Researcher: A lysine on one of the target's strands stands out, with both a strand and a helix of the binder gathered around it. The target is an NAD(P)-binding domain-containing protein from Bacteroidota, and the design is a 75-residue minibinder.

Target sequence: MKITLTGSTGNITKPLAKILIGAGHQITIISSDAAKAGAIEALGATAVIGSVTDAGFLTTAFTGADVVYIMIPPNYGAPDLRKFMNETGKNFAVAIKNSGVKRGVVLSSVGAHRSEGTGPITGLYDLEQTLNDLEDVDFKYIRAPFFYINFYALS

Starting design: MLVVLQNELMKIELLFNKGDIDDILSLRELLKAVVSVVVDQSVEMLKHEGEKAEREGKEVMRMFDRRFDEIEKMR

The predicted pose of the binder on its target:
């Protein structure tokens, strides 16, 4: 399959890309850091450099993919983390709709069924609601007990 | 924190908003790869209980395969 991955060369996306390339899939990786393009291509993936704040860039990056892998990038310094996650999720939704991609796999979290009381996981509730509003796109959600929020709390 | 982490590993969920069985099966490799990486990252976070966390992670992957075998038989 042709698969576009979000999350640059982070702790989930890098090993995920290695597995999928080893299985014979065509992998594109989105990164906001042009310095990572060489490392991405050394994995055997195609690097596309741009920001998750740019829905036009995301549309181009998703166009022609058989499936997209969606995760919210970590943003430790965000003054309003839920707002950042909401805006990023909306950019993903616009880009998925405009790209014509019909399938997505989403990294979510245990507790993402709750709209309040879960701290940063409320942003993943919002992501799931935003993506579920796309009528013609089929999403699979993986709700991890240790998504990057818990990982960062331990490290 | 460690007690919560041990119990939470077995709570991983895979949810579908829509789609038929054939479409779900076509994504098996991608879904399994994501689950596997999530399990591996979770095991690394539990380093001082690595043997227990590793056994639980292997059990999650067996449950994943069993569920997809059941879905495949529903065809």
């Amino acid at each position: 399959m042709k698969i576009t991955l979000t999350g640059s060369t982070g702790n989930i996306t890098k090993p995920l890309a290695k597995i999928l390339i080893g299985a014979g899939h065509q992998i594109t990786i989105i990164s906001s850091d042009a310095a990572k393009a060489g490392a991405i291509e050394a994995l055997g993936a195609t690097a596309v450099i741009g920001s998750v704040t740019d829905a036009g860039f995301l549309t181009t990056a998703f166009t022609g993919a058989d499936v997209v892998y969606i995760m919210i990038p970590p943003n430790y310094g965000a003054p309003d983390l839920r707002k950042f996650m909401n805006e990023t999720g909306k950019n993903f939704a616009v880009a998925i709709k405009n790209s014509g991609v019909k399938r997505g796999v989403v990294l979510s979290s245990v507790g993402a069924h709750r709209s309040e009381g879960t701290g940063p996981i409320t942003g993943l509730y919002d992501l799931e609601q935003t993506l579920n509003d796309l009528e013609d796109v089929d999403f699979k959600y993986i709700r991890a007990p240790f998504f990057y929020i818990n990982f960062y709390a331990l490290s | 924190m460690l007690v919560v982490l041990q119990n939470e590993l077995m709570k991983i969920e895979l949810l579908f908003n829509k789609g038929d069985i054939d479409d779900i099966l076509s994504l098996r490799e991608l879904l399994k790869a994501v689950v596997s990486v999530v399990v591996d990252q979770s095991v690394e976070m539990l380093k001082h209980e690595g043997e227990k966390a590793e056994r639980e992670g292997k059990e999650v992957m067996r449950m994943f395969d069993r569920r997809f075998d059941e879905i495949e038989k529903m065809r």

Modeller: That lysine is the target's K140. The binder's second strand pairs with the target strand carrying it, and its first helix covers a neighboring hydrophobic surface. All structures and binding changes here are computed, with nothing measured at the bench. Each trial mutates the incumbent, the best design so far, and is compared with it.

Researcher: What does E13L do in the binder's strand?

Modeller: Predicted stability is about unchanged. E13 makes a salt bridge and a backbone hydrogen bond with the target's R143, while leucine keeps no steady contact. That pairing appears dispensable, but the starting design remains the incumbent.

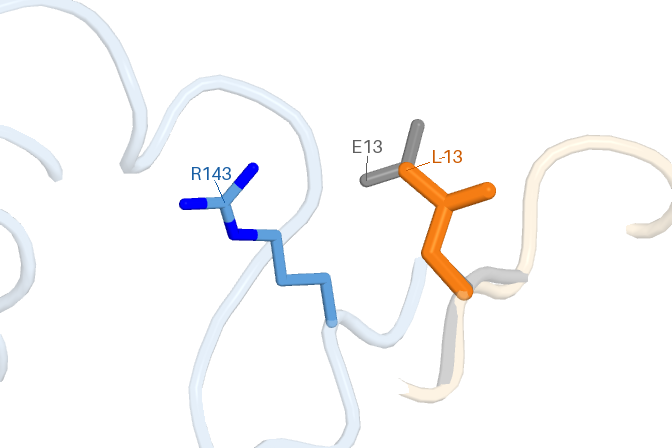
E13L beside target R143, with the old side chain gray, the new one orange and target residues blue. These views use one predicted model apiece and draw its polar contacts as dashes; the text counts only contacts that most of the models share.

Researcher: And L30T, in the helix?

Modeller: It is predicted to destabilize the complex sharply. L30 rests against the target's L20, V67 and V105, and with threonine no reliable pose emerges. A shorter, more polar side chain probably leaves that greasy pocket underfilled.

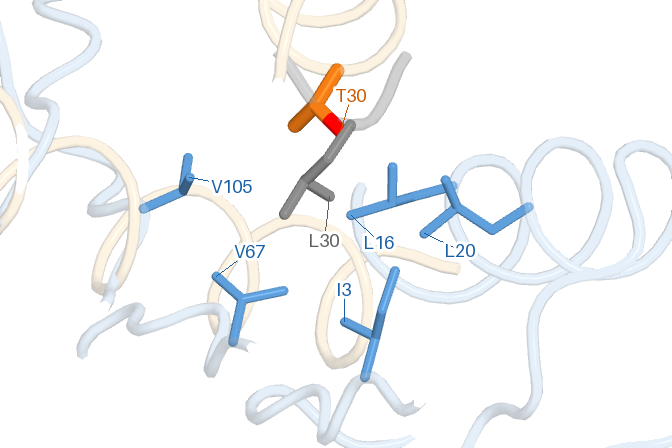
L30T overlaid on the earlier pose, near target L20, V67 and V105.

Researcher: What about L31P+L46F?

Modeller: The pair is predicted to destabilize the complex, and the pose becomes uncertain. L31 lies against the target's V105, K140 and I142, and L46 against its F146. Proline lacks the amide hydrogen a helix needs, so it is the likelier cause, though neither mutation appears alone.

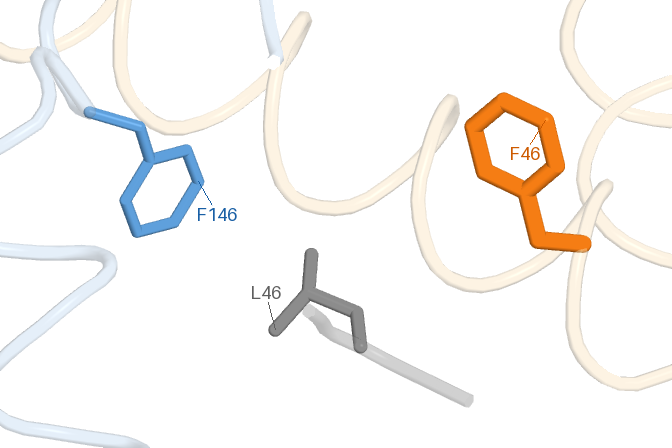
L46F overlaid on the earlier pose, beside target F146.

Researcher: How does L14F+L27R fare?

Modeller: The prediction is a strongly destabilized complex, with no dependable pose. L14 only grazes the target's strand, whereas L27 nestles among its M1, V67 and K140. Arginine would bring positive charge close to the target's K140 and R103, although the phenylalanine may contribute too.

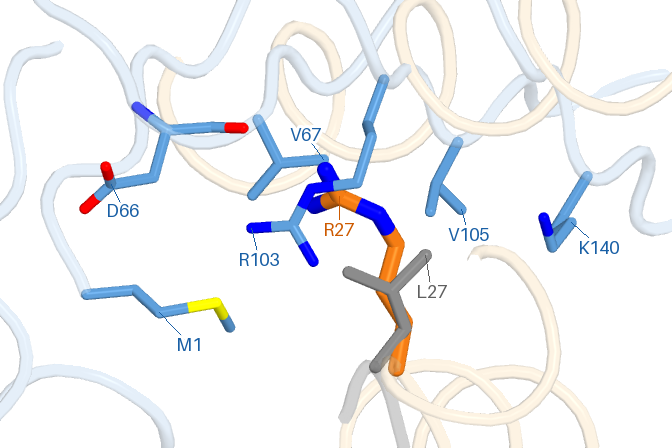
L27R overlaid on the earlier pose, near target M1, V67, R103 and K140.

Researcher: And L14F+L30N?

Modeller: These are also predicted to destabilize the complex greatly, leaving its arrangement unresolved. Asparagine puts a polar amide where L30 meets hydrophobic side chains, plausibly with no hydrogen-bond partner. Its effect cannot be separated from that of L14F.

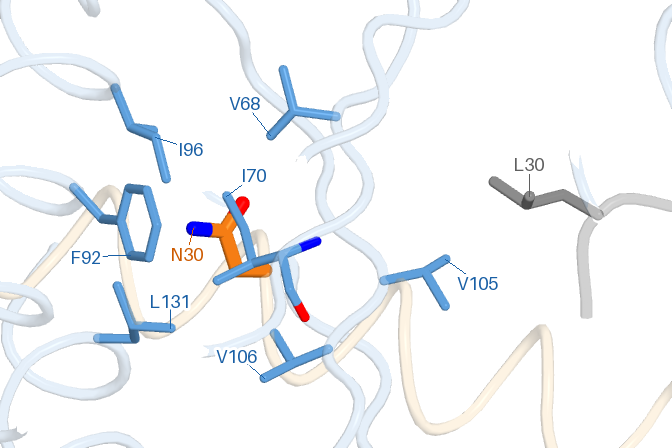
L30N overlaid on the earlier pose, with target V68, I70, V105 and V106.

Researcher: What happens with L30Y?

Modeller: Severe destabilization is predicted, again without a trustworthy pose. Tyrosine probably overfills the space between the target's L20, V67 and V105. Together with threonine, it suggests that this pocket selects for shape as well as hydrophobicity.

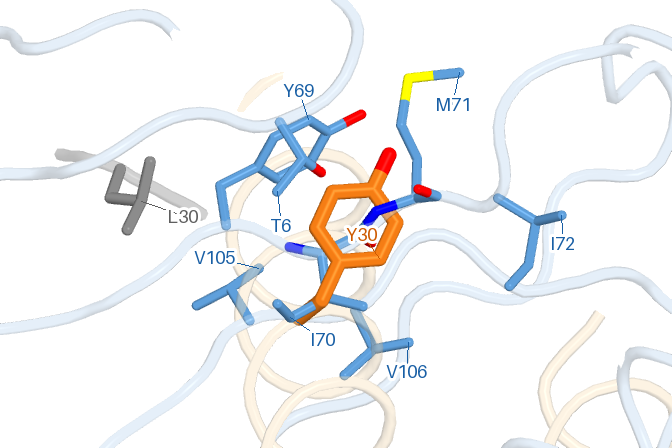
L30Y overlaid on the earlier pose, with target Y69, I70, V105 and V106.

Researcher: Back on the strand, what about E13I+F16M?

Modeller: The complex is predicted to be about as stable as before. Neither new residue holds a steady contact, so the links to the target's R143 and K140 from these positions disappear. Binder L15 also loses its hold on Y141 and R143, and binder I12 leaves P145. The contacts do not explain why so much loss is tolerated.

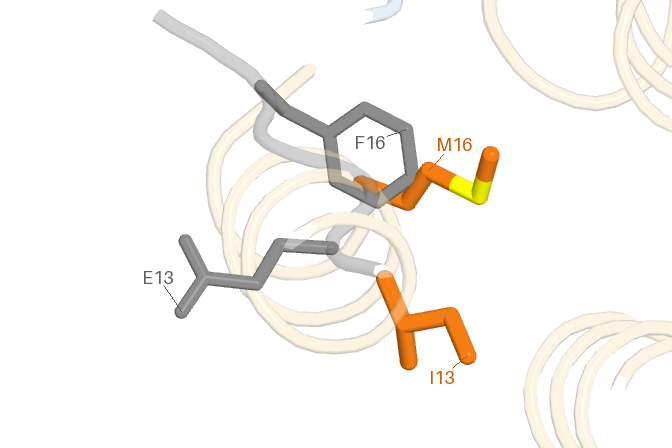
E13I+F16M with the old binder overlaid on the new pose, where no target residue is near enough to draw.

Researcher: And N17T, in the following loop?

Modeller: It makes little predicted difference. N17 hydrogen-bonds to the target's N132 and the backbone of F139. Threonine keeps the backbone bonds, trades N132 for D138, and leans on Y141 instead of F139. One small polar residue seems to substitute for another, and the incumbent stays.

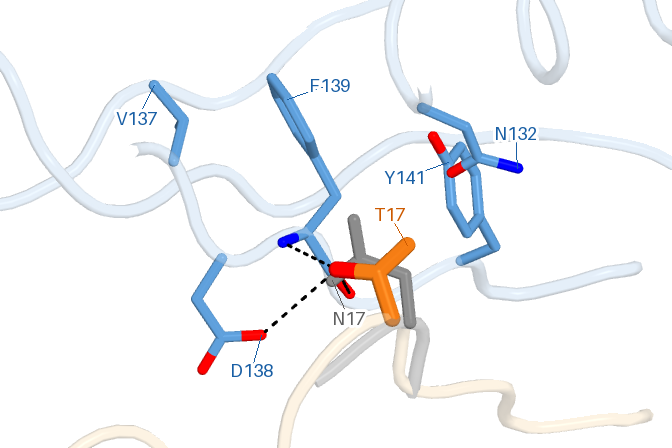
N17T among target N132, D138, F139 and Y141.

Researcher: What does A33F do?

Modeller: It is predicted to destabilize the complex heavily, and no convincing pose remains. A33 sits against I19 on a target helix. Where a methyl group suffices, a phenyl ring likely pushes the helices apart.

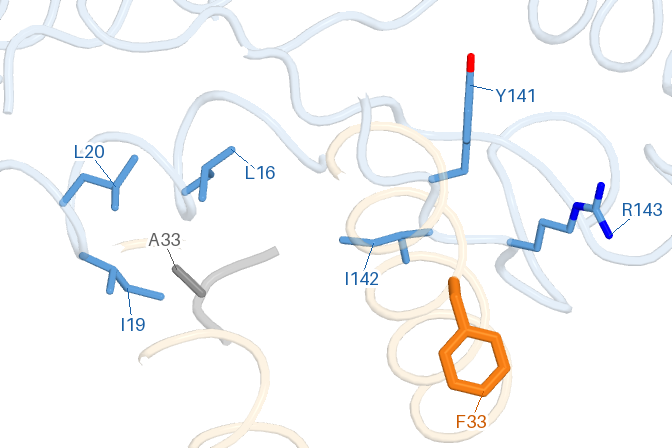
A33F overlaid on the earlier pose, near target L16, I19 and L20.

Researcher: And its neighbor, V34L?

Modeller: Predicted stability holds roughly level. Leucine touches the same target residues as valine: L16, Y69 and I142. Binder L30 gains contact with L16 while L31 loses K140, so the extra carbon seems to be absorbed by modest repacking.

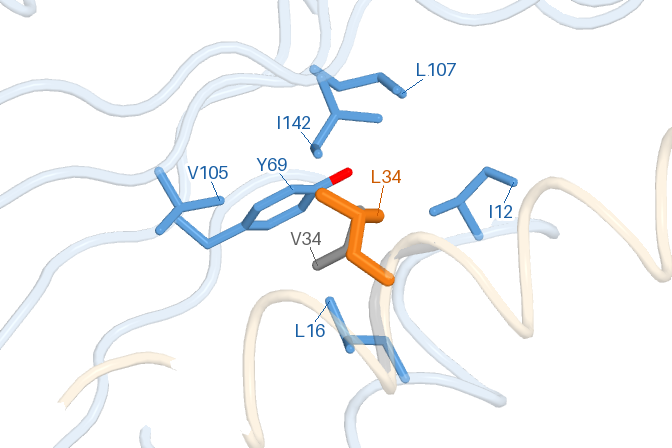
V34L among target L16, Y69 and I142.

Researcher: How about I12W in the binder's strand?

Modeller: It is predicted neither to stabilize nor to destabilize the complex appreciably. Tryptophan keeps isoleucine's contacts with the target's I142 and P145 and adds A144, while binder V38 shifts from A144 to L107. There appears to be room for bulk, without a reward for it.

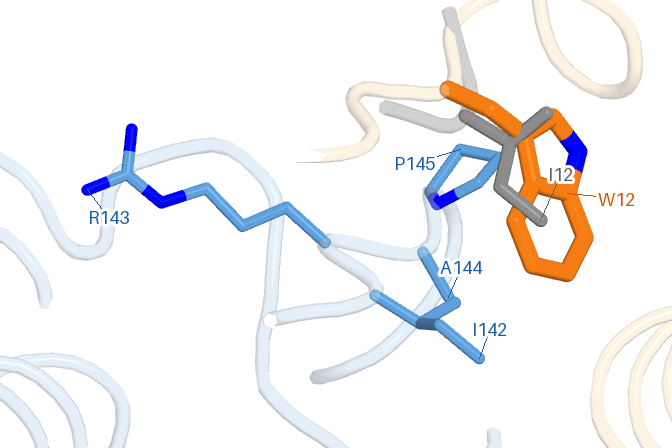
I12W beside target I142, A144 and P145.

Researcher: What about E8Q+E29D?

Modeller: Together they are predicted to stabilize the complex substantially, and this becomes the incumbent. E8, in a loop, only brushes the target's P145, and glutamine has no steady partner. Aspartate at 29 keeps the hydrogen bond to the target's H25. Binder L14 and L15 now settle against I142 and Y141, while L15 leaves R143 and N17 loosens from F139. The strand may be better seated, but the mutated residues' own contacts do not explain the gain.

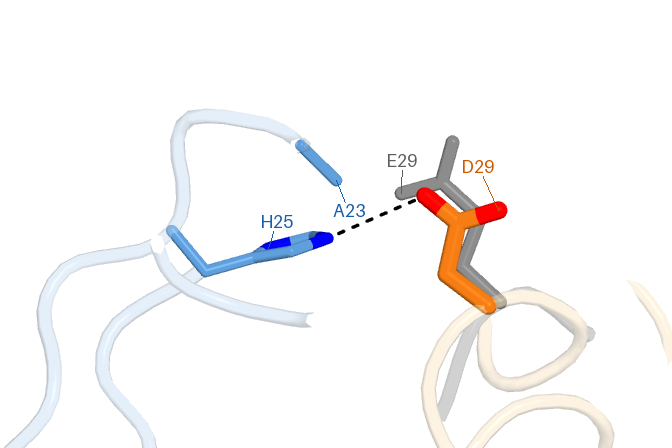
E29D near target A23 and H25.

Researcher: On that design, what does L30D+V37M do?

Modeller: A large destabilization is predicted, with no credible pose. Aspartate would bury a charge in the L30 pocket, which fits the other substitutions there. Methionine might also crowd the target's I12, P15 and L16, where V37 sits, but its share is unknown.

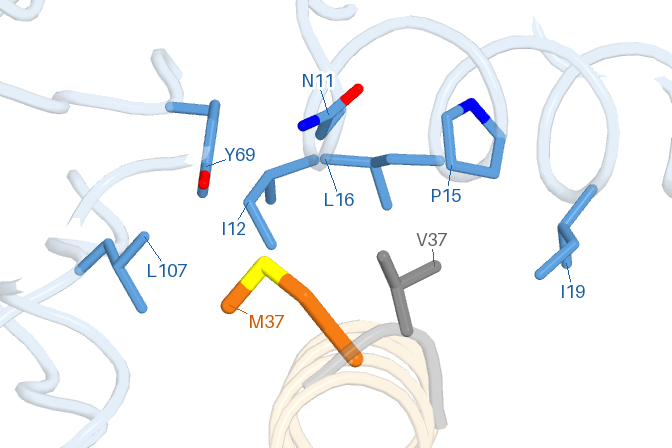
V37M overlaid on the earlier pose, near target I12, P15 and L16.

Researcher: And Q8E, restoring the glutamate?

Modeller: The reversal is predicted to destabilize the complex markedly. Unlike glutamine, the glutamate lies against the target's V110, and binder K11 loses that contact. L14 also leaves the target's I142, and N17 its N132. Since D29 is still present, glutamine at 8 matters in this design, perhaps by keeping an acid away from a nonpolar spot.

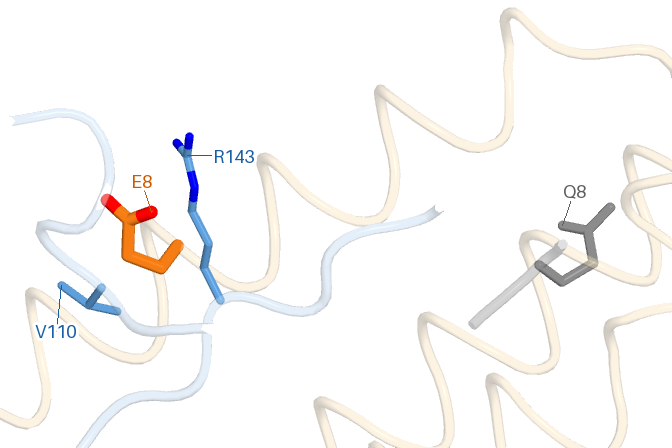
Q8E near target V110 and R143, with the old binder overlaid on the new pose.

Researcher: What does K11Y do at the start of the strand?

Modeller: It is predicted to stabilize the complex considerably, so it joins E8Q+E29D in the incumbent. Both lysine and tyrosine contact the target's V110, but an uncharged ring probably covers valine better. The gain comes even though binder I12 loses the target's P145 and binder Q41 stops packing against its N11.

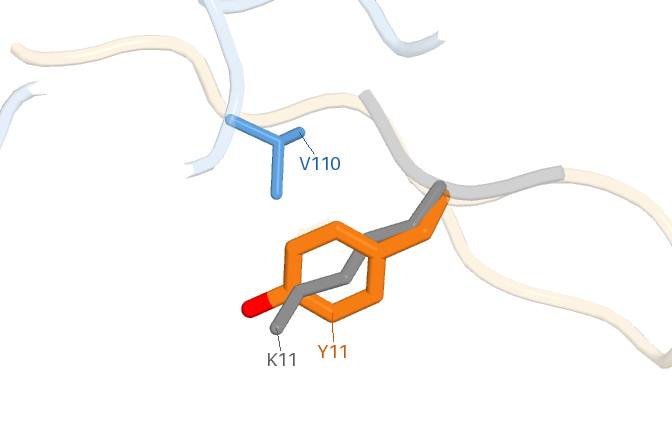
K11Y against target V110.

Researcher: And A33H+V34I?

Modeller: The pair is predicted to destabilize the complex badly, and the pose is no longer well defined. A33 now touches the target's I19 and L20, and histidine, like phenylalanine, is probably too large. Position 34 accepted leucine against L16, Y69 and I142, but isoleucine branches differently and cannot be cleared.

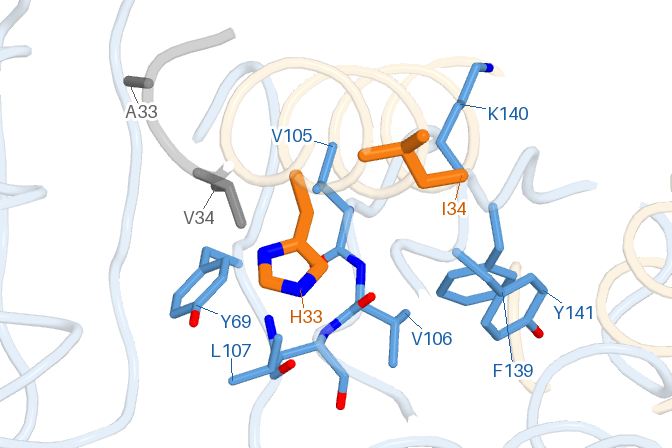
A33H+V34I overlaid on the earlier pose, with target Y69, V105 and L107.

Researcher: What about L15H+N17T?

Modeller: The predicted effect is about neutral, so the incumbent stands. Histidine keeps L15's backbone bond to the target's Y141, but its side chain turns from Y141 to hydrogen-bond with R143. Threonine gives up N132 for the F139 backbone and packing on Y141, and binder G19 loses its bond to D138. These exchanges seem to cancel.

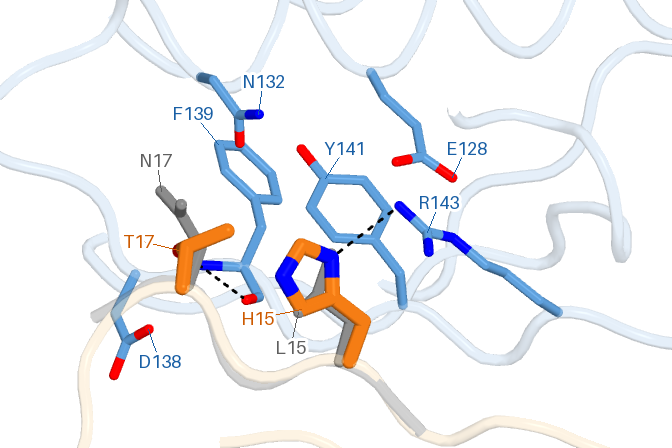
L15H+N17T near target N132, F139, Y141 and R143.

Researcher: Which design is best overall?

Modeller: The one carrying E8Q+K11Y+E29D. It is predicted to form a far more stable complex than the starting design, with a confidently modelled interface.

Final design: MLVVLQNQLMYIELLFNKGDIDDILSLRDLLKAVVSVVVDQSVEMLKHEGEKAEREGKEVMRMFDRRFDEIEKMR

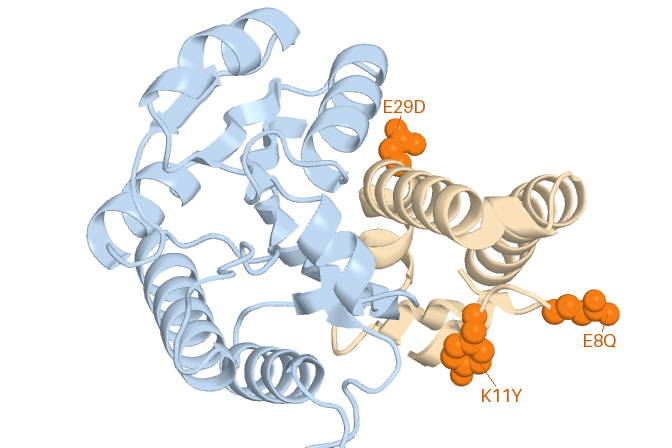
The final complex, with the target pale blue, the binder pale orange and the side chains changed from the start as orange spheres.

Researcher: So what does this target want from a binder?

Modeller: The predictions favor a closely fitted hydrophobic helix face. The clearest preferences are leucine at binder position 30, against the target's L20, V67 and V105, and alanine at 33, against its I19 and L20. Valine or leucine suits 34. L27, L31 and V37 look worth keeping, though they change only in paired mutations.

The binder's strand pairs with the target's Y141 and R143, and positions 12, 13, 15, 16 and 17 tolerate the substitutions tried, so extra contacts there need not help. Near the target's V110, the predictions favor tyrosine at 11 and neutral glutamine at 8. They argue against glutamate at 8, polar or bulky residues at 30 and rings at 33, and more tentatively against arginine at 27 or proline within the helix.